# A Minibinder for a Putative Archaeal Transcriptional Regulator

The target was a putative transcriptional regulator from Candidatus Nitrososphaera evergladensis.

Target sequence: MQSTVSSEALKFDLELVKLYDGTKQCPINFTLKLIGNKFTLLILRNMIYFKQNRFNQFLNSIEDINTKALTNRLKEMEHEGLIERRIFNEHPVKIEYYPTKQGLALKPLLDLMASYSLTCFSKEVKDGKKRSLSQIIKNGK

Starting design, a 67-residue minibinder: SSLQEYIDEARESGYTDREDAEEGLGDMAYPDDFTDEELDKLQSILDNTEGSASELLEAVEEAFFNN

Predicted starting complex, target first:
Amino acid sequence: MQSTVSSEALKFDLELVKLYDGTKQCPINFTLKLIGNKFTLLILRNMIYFKQNRFNQFLNSIEDINTKALTNRLKEMEHEGLIERRIFNEHPVKIEYYPTKQGLALKPLLDLMASYSLTCFSKEVKDGKKRSLSQIIKNGK
Amino acid sequence: SSLQEYIDEARESGYTDREDAEEGLGDMAYPDDFTDEELDKLQSILDNTEGSASELLEAVEEAFFNN
């Protein structure tokens, strides 16, 4: 089973969002503010599916990322509560990065993003040898 | 600073290779609250300094802390 997100868990009624007064924010827009940078979800993808937890692992496996971008993303993701740093008292110090409960809750979204691309844009994804998503999902099981 | 402490410890350990040094330098930029300009400087050093971990750590220390 590729995704376990129930249809009830994903159900939202856009009319219910419109029924709230002006003190409430659209839940889709709130989530977009949290994850709108593509590196955010790619880092979580690698943590969740590849079990990566070290700076160099992300740096070497995420296309087009560099040290500046990765440092900024990890800093923001930690500040937003999506990941945590674990500091080990070694010489030199060793740091590992792990998703929080909030970060792990984004796994079903990642599953759906992969499913959407593989289903609706199969030529673009499969032809570009992006079958790595299928491999990622298989290895994550 | 966390960056200076990392550099000192990495030199003392003797086990830090180039890849480990790159990782540690990236890790330490956050606790020191690097500005975008400082991150640009670090990125430039990482891109342009070839060689061992020792040479990289020297370049970063010189750029950020010496003189």

The site on the target spanned helical residues, including Phe55, Asn56, Lys68, Thr71 and Lys75, strands bearing Arg85, Ile95 and Tyr97, and loops carrying Arg54, His91 and Pro92. The binder met it with three helices. All structures and binding outcomes here were predictions, with no experimental measurement behind them.

Each trial replaced two binder residues and was compared with the reference, the best design up to that point.

## Trial 1. Glu22 to Met and Asp27 to Met

In the binder's second helix, Glu22 grazed target Asn56, while Asp27 lay against target Ile95 and Tyr97 and hydrogen-bonded to Tyr97 and, through backbone, Arg85. The predicted effect on binding was an impairment. No reliable bound arrangement emerged. Methionine may have been a poor substitute for the hydrogen-bond acceptor facing Tyr97, although either replacement could have been responsible.

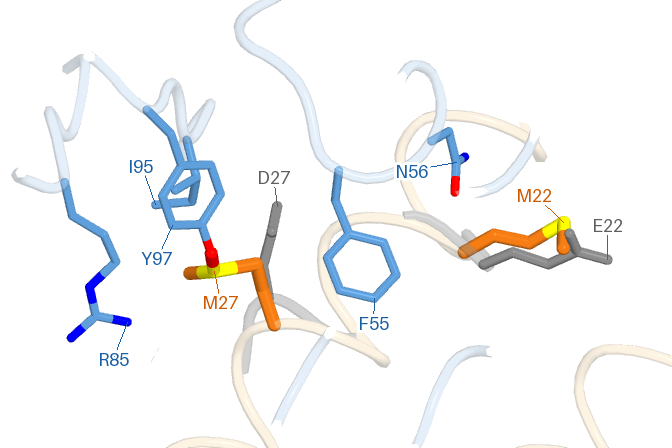
Asp27 to Met and Glu22 to Met near target Phe55, Asn56, Arg85, Ile95 and Tyr97, with old side chains gray, new ones orange and target residues blue. These views use one predicted model apiece and draw its polar contacts as dashes; the discussion ignores those that don't recur across predictions.

## Trial 2. Asp33 to Pro and Asp40 to Pro

Binder Asp33, in a loop, formed a salt bridge with target Lys75, and Asp40, in the third helix, formed one with Lys68. Against the target, the prolines made for a worse predicted binder. Its position was uncertain. Both charges were gone, and proline, lacking an amide hydrogen, may also have distorted the helix.

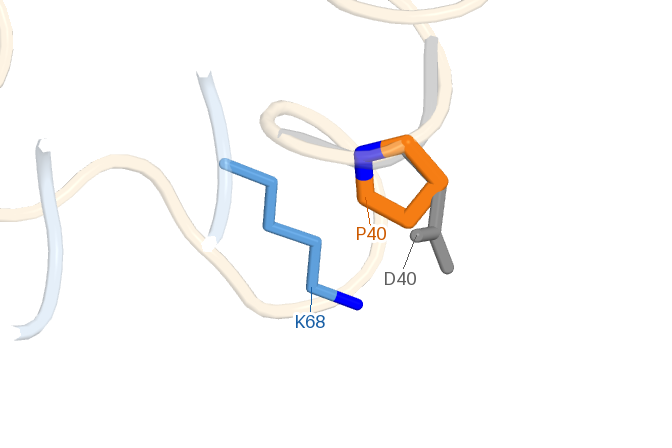
Asp40 to Pro beside target Lys68, with the variant laid onto the reference pose.

## Trial 3. Glu19 to Lys and Gly26 to Ala

These second-helix binder residues made backbone hydrogen bonds, Glu19 with target Asn56 and Gly26 with Thr71. Predicted binding after the replacements was about the same. Lys19 kept its bond, which evidently did not depend on charge. Ala26 exchanged its bond for contact with target Phe55, and binder Glu23 gained a bond to the Phe55 backbone. Gains and losses may have cancelled, and the starting design remained the reference.

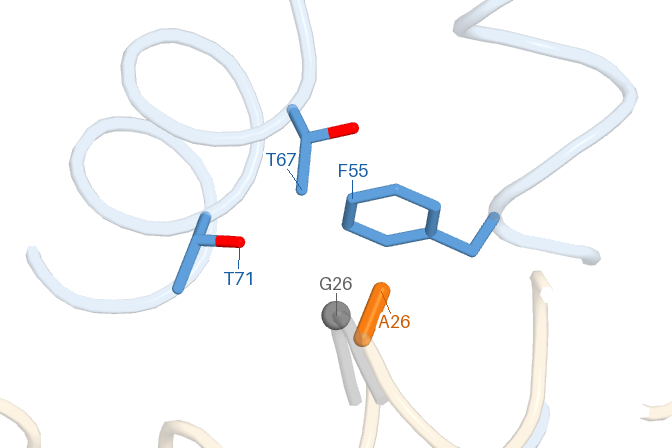
Gly26 to Ala near target Phe55, Thr67 and Thr71.

## Trial 4. Tyr6 to His and Glu22 to Tyr

Tyr6, in the binder's first helix, rested on target Pro92, and Glu22 lay at the fringe of Asn56. With both replacements introduced, the predicted affinity fell. The variant could not be placed with confidence. Aromatic rings stack well on proline, and the smaller, more polar histidine may have covered it less well; alternatively, Tyr22 may have been too bulky.

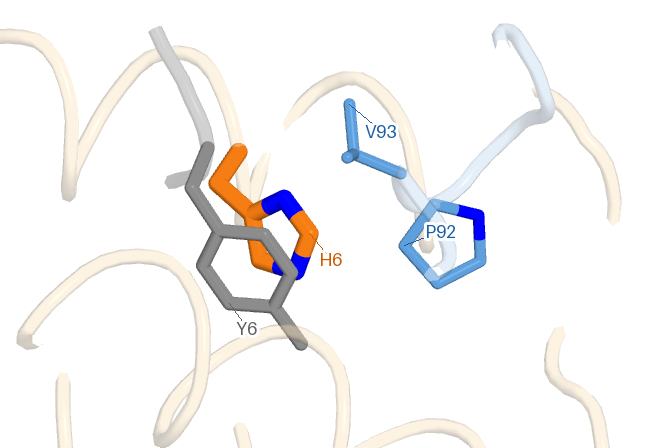
Tyr6 to His beside target Pro92 and Val93.

## Trial 5. Glu9 to Ile and Gln43 to Arg

Binder Glu9, in the first helix, touched target Pro92 and hydrogen-bonded to the Val93 backbone. Gln43, in the third, lay against target Asn66 and Thr67 and bonded to the backbone of Thr67 and Lys68. When the replacements were introduced into the reference, modelled binding was weakened. No dependable complex resulted. Isoleucine has no hydrogen-bonding side chain, and arginine probably fitted poorly where a neutral amide had met backbone beside a lysine.

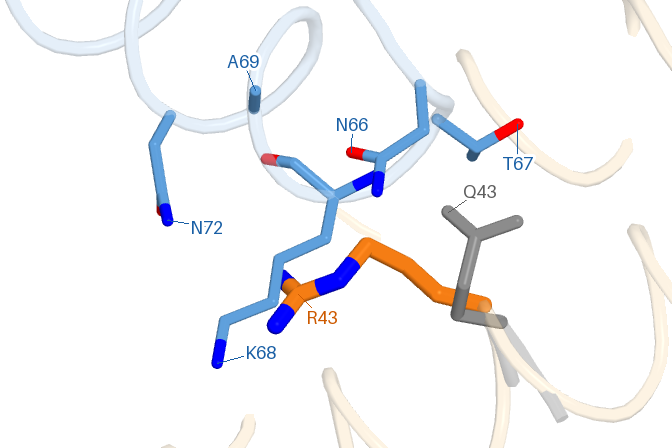
Gln43 to Arg near target Asn66, Thr67 and Lys68, with the variant laid onto the reference pose.

## Trial 6. Tyr30 to Pro and Leu39 to Lys

Tyr30, in the binder's second helix, contacted target Lys75, Glu78 and Arg85; Leu39, in the third, contacted Lys68 and Thr71. The computed result was a probable impairment of binding. The binding geometry was unresolved. Proline may have strained the helix, and Lys39 may have been repelled by target Lys68.

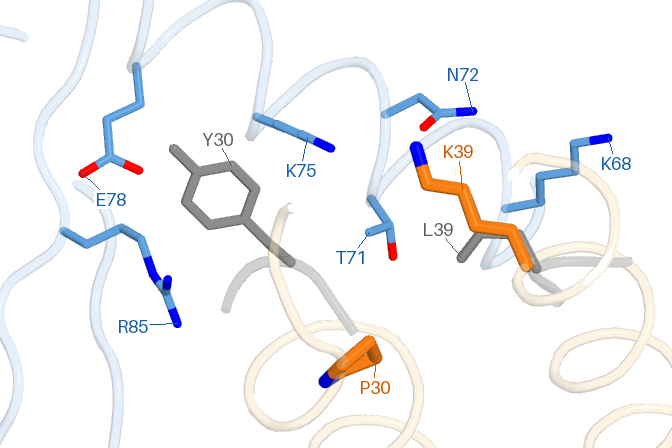
Tyr30 to Pro and Leu39 to Lys near target Lys68, Thr71, Lys75, Glu78 and Arg85, with the variant laid onto the reference pose.

## Trial 7. Glu9 to Phe and Asp20 to Ser

Binder Glu9 engaged target Pro92 and Val93, whereas Asp20, in the second helix, only brushed Asn56. This pair made for a worse binder in the prediction. No convincing pose was found. Like isoleucine, phenylalanine at position 9 could offer the target's loop no side-chain hydrogen bond, although Ser20 may also have contributed.

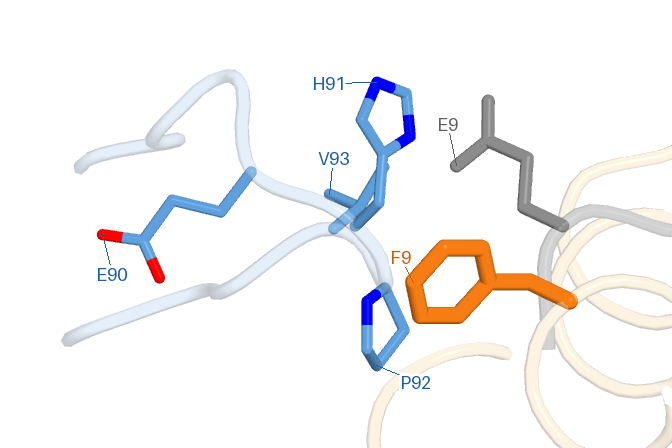
Glu9 to Phe near target Glu90, His91, Pro92 and Val93.

## Trial 8. Glu23 to Gly and Tyr30 to Leu

In the binder's second helix, Glu23 lay against target Arg54, Phe55 and Asn56 and formed a salt bridge with Arg54. Tyr30 lay across target Lys75, Glu78 and Arg85. Predicted binding after the replacements was improved, and the variant became the reference.

Leu30 settled against target Thr71, Leu74, Lys75 and Tyr97, while Gly23 made only slight contact. Binder Asp27 left Ile95, reached Phe55 and took over the bridge to Arg54. Binder Pro31 gained contact with Val93, and Glu9 and Glu19 lost their hydrogen bonds. Leucine's fit to a largely nonpolar patch was a plausible source of the gain, but it was not tested alone.

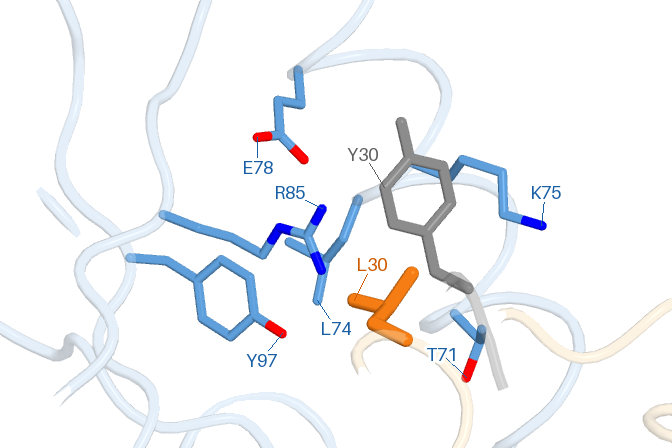
Tyr30 to Leu among target Thr71, Leu74, Lys75, Glu78, Arg85 and Tyr97.

## Trial 9. Glu9 to Asn and Asp27 to Asn

Binder Glu9 now rested on target Pro92, and Asp27 touched Phe55 and paired with Arg54. With the asparagines introduced, the computed affinity fell. Asn9 stayed on Pro92. Asn27 gave up the salt bridge but contacted Ile95 and hydrogen-bonded to Tyr97. Binder Asp33 regained its bridge to Lys75, and Pro31 left Val93. These mixed changes did not clearly explain the decline.

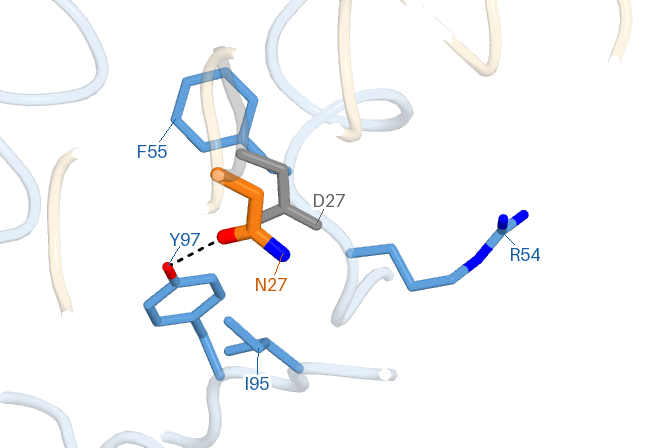
Asp27 to Asn among target Arg54, Phe55, Ile95 and Tyr97.

## Trial 10. Glu22 to Phe and Asp40 to Leu

Binder Glu22 skimmed target Leu59 and Thr67, and Asp40 paired with Lys68. When these replacements entered the reference, predicted binding was greatly weakened. The binder had no well-defined placement. Leucine could not balance the lysine's charge, and position 22 may have been ill suited to a large hydrophobic group, as the methionine and tyrosine variants also suggested.

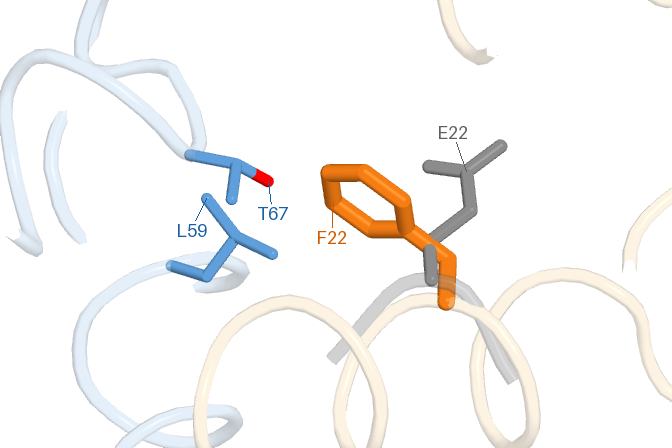
Glu22 to Phe near target Leu59 and Thr67, with the variant laid onto the reference pose.

## Trial 11. Glu5 to Ala and Asp40 to Glu

Glu5, in the binder's first helix, lightly touched target His91 and Pro92, while Asp40 bridged to Lys68. The modelled effect on binding was an impairment. Ala5 made no steady contact, but Glu40 kept the bridge. Binder Asp27 traded Arg54 for Ile95 and Tyr97, Asp33 paired with Lys75, and Pro31 left Val93. The contacts offered no clear cause.

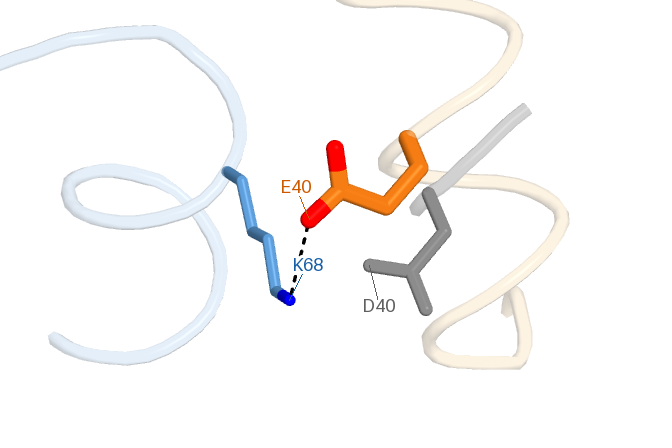
Asp40 to Glu beside target Lys68.

## Trial 12. Asp27 to Asn and Pro31 to Gln

Binder Asp27 engaged target Arg54 and Phe55, and Pro31, also in the second helix, sat on Val93 and Ile95. Against the target, the pair made for a far better predicted binder, which became the reference.

Asn27 lay against target Phe55 and Ile95 and hydrogen-bonded to Tyr97, while Gln31 bonded to Arg85. Elsewhere, binder Glu9 bonded to His91, Asp33 paired with Lys75, and Leu39 gained contact with Lys68. Glutamine probably supplied a polar partner that proline could not, and may have relaxed the helix. Because Asn27 had also appeared in the decline of trial 9, its value may have depended on the accompanying replacement.

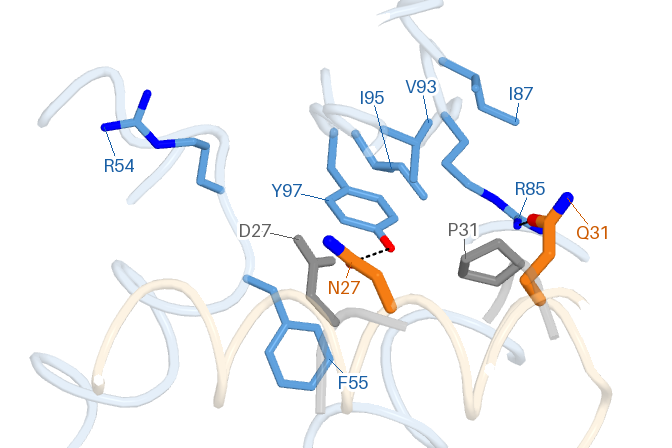
Asp27 to Asn and Pro31 to Gln near target Arg54, Phe55, Arg85, Val93, Ile95 and Tyr97.

## Trial 13. Asn27 to Trp and Asp36 to Tyr

Binder Asn27 sat among target Phe55, Ile95 and Tyr97, and Asp36, in the third helix, grazed Lys68 and Asn72. Predicted binding after the replacements was sharply reduced. No trustworthy complex was obtained. Tryptophan probably crowded a space suited to a small polar group, though Tyr36 could have shared the blame.

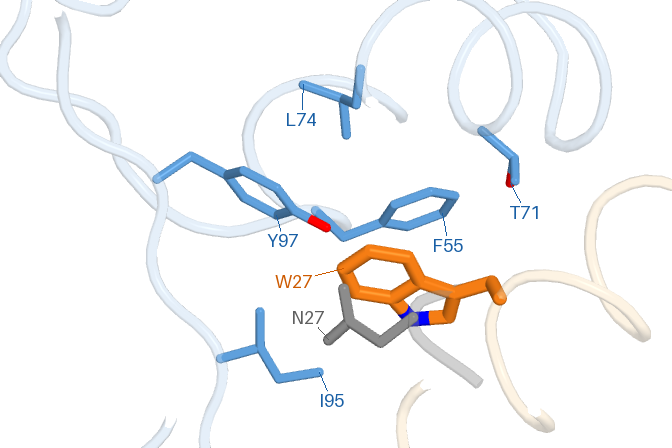
Asn27 to Trp among target Phe55, Thr71, Leu74, Ile95 and Tyr97.

## Trial 14. Gly23 to Ala and Leu30 to Gly

Binder Gly23 brushed target Phe55 and Asn56, while Leu30 contacted Thr71, Leu74, Lys75 and Arg85. With both replacements introduced, the predicted affinity held steady, and the reference was kept.

Ala23 pressed against Phe55 and Asn56, whereas Gly30 retained little contact. Binder Gly26 gained a backbone bond to Thr71, Met28 reached Ile95, and Asp36 bonded to Asn72, while Asp20 lost a bond to Asn56. The gains may have offset the missing leucine, which was apparently not indispensable.

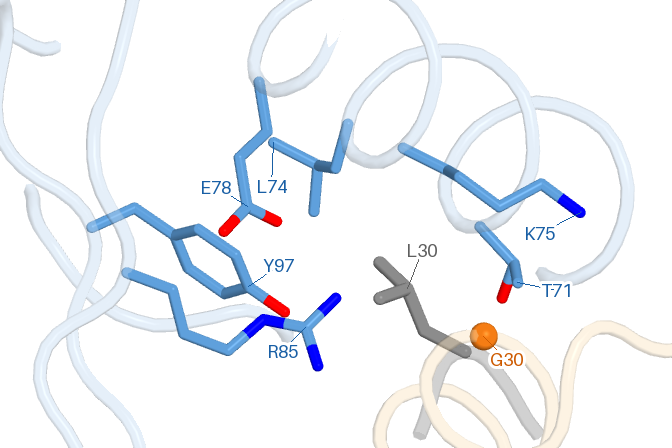
Leu30 to Gly among target Thr71, Leu74, Lys75, Glu78, Arg85 and Tyr97.

## Trial 15. Gly23 to Asn and Leu39 to Ile

Binder Gly23 lay close to target Phe55 and Asn56, and Leu39 rested on Lys68 and Thr71. When the pair was introduced into the reference, computed binding was much weakened. The pose was unreliable, leaving the cause obscure. Isoleucine's branch near the backbone may have spoiled the fit, or asparagine may have presented its polar group awkwardly.

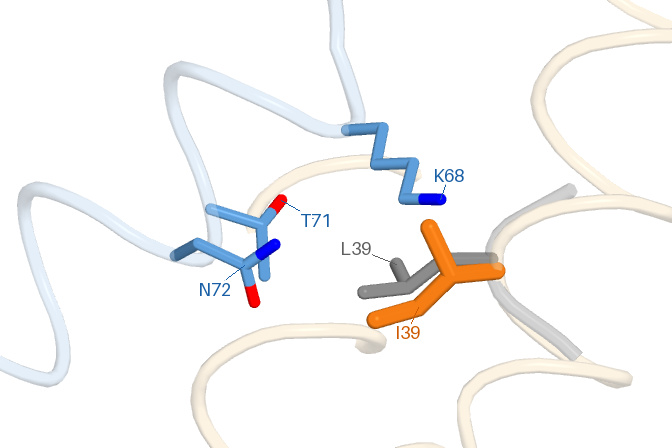
Leu39 to Ile near target Lys68, Thr71 and Asn72, with the variant laid onto the reference pose.

## Trial 16. Gly23 to Glu and Gln31 to Glu

Binder Gly23 had little hold on target Phe55 and Asn56, and Gln31 hydrogen-bonded to Arg85. The predicted effect on binding was an improvement, and the variant became the reference.

Glu23, the original residue restored, lay against target Arg54, Phe55 and Asn56 and hydrogen-bonded to Asn56 and the backbone of Phe55 and Asn56. Glu31 formed a salt bridge with Arg85, while binder Asp20 lost its bond to Asn56. Both carboxylates found complementary partners, so either or both could have helped.

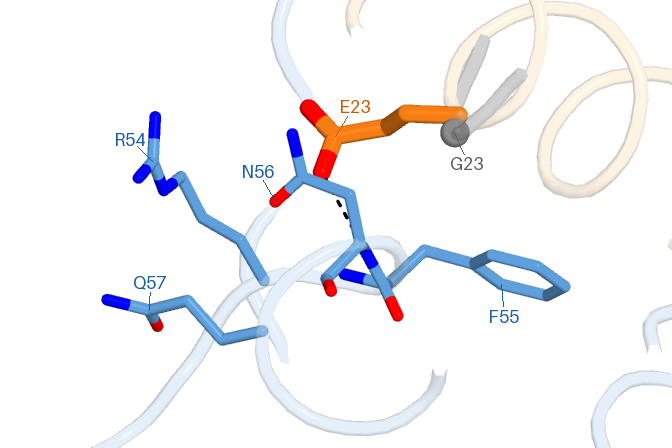
Gly23 to Glu near target Arg54, Phe55, Asn56 and Gln57.

## The final design

The design from trial 16 was the best overall, with a confidently modelled interface and far better predicted binding than the start. Its net replacements were Asp27 to Asn, Tyr30 to Leu and Pro31 to Glu.

Final sequence: SSLQEYIDEARESGYTDREDAEEGLGNMALEDDFTDEELDKLQSILDNTEGSASELLEAVEEAFFNN

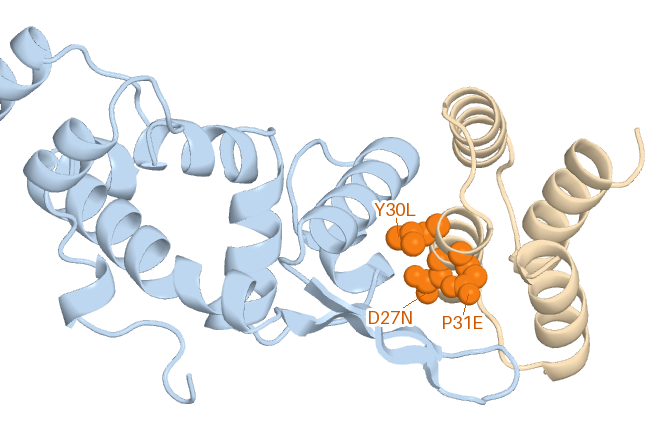
The final complex, with the target pale blue, the binder pale orange and side chains differing from the start shown as orange spheres.

## What the target wanted from a binder

The predictions favored acidic binder residues opposite the target's basic ones: Glu31 at Arg85, Asp33 at Lys75 and Asp40 at Lys68. They also favored well-placed hydrogen-bonding groups, with binder Glu9 at target His91, Glu23 at Phe55 and Asn56, Asn27 at Tyr97, Asp36 at Asn72, and Gln43 at the backbone of Thr67 and Lys68.

Nonpolar contact came from binder Tyr6 on target Pro92, Met28 on Val93, Leu39 on Lys68 and Thr71, and Leu46 on Thr67. Binder Leu30 covered the patch around target Leu74, although glycine was tolerated there alongside Ala23.

The predictions disfavored variants with large hydrophobic residues at binder positions 9, 22 or 27, new helical prolines, positive charges near target Lys68, or no acid at position 40. Even the conservative Leu39 to Ile was suspect. Since replacements always came in pairs, each of these preferences remained an inference.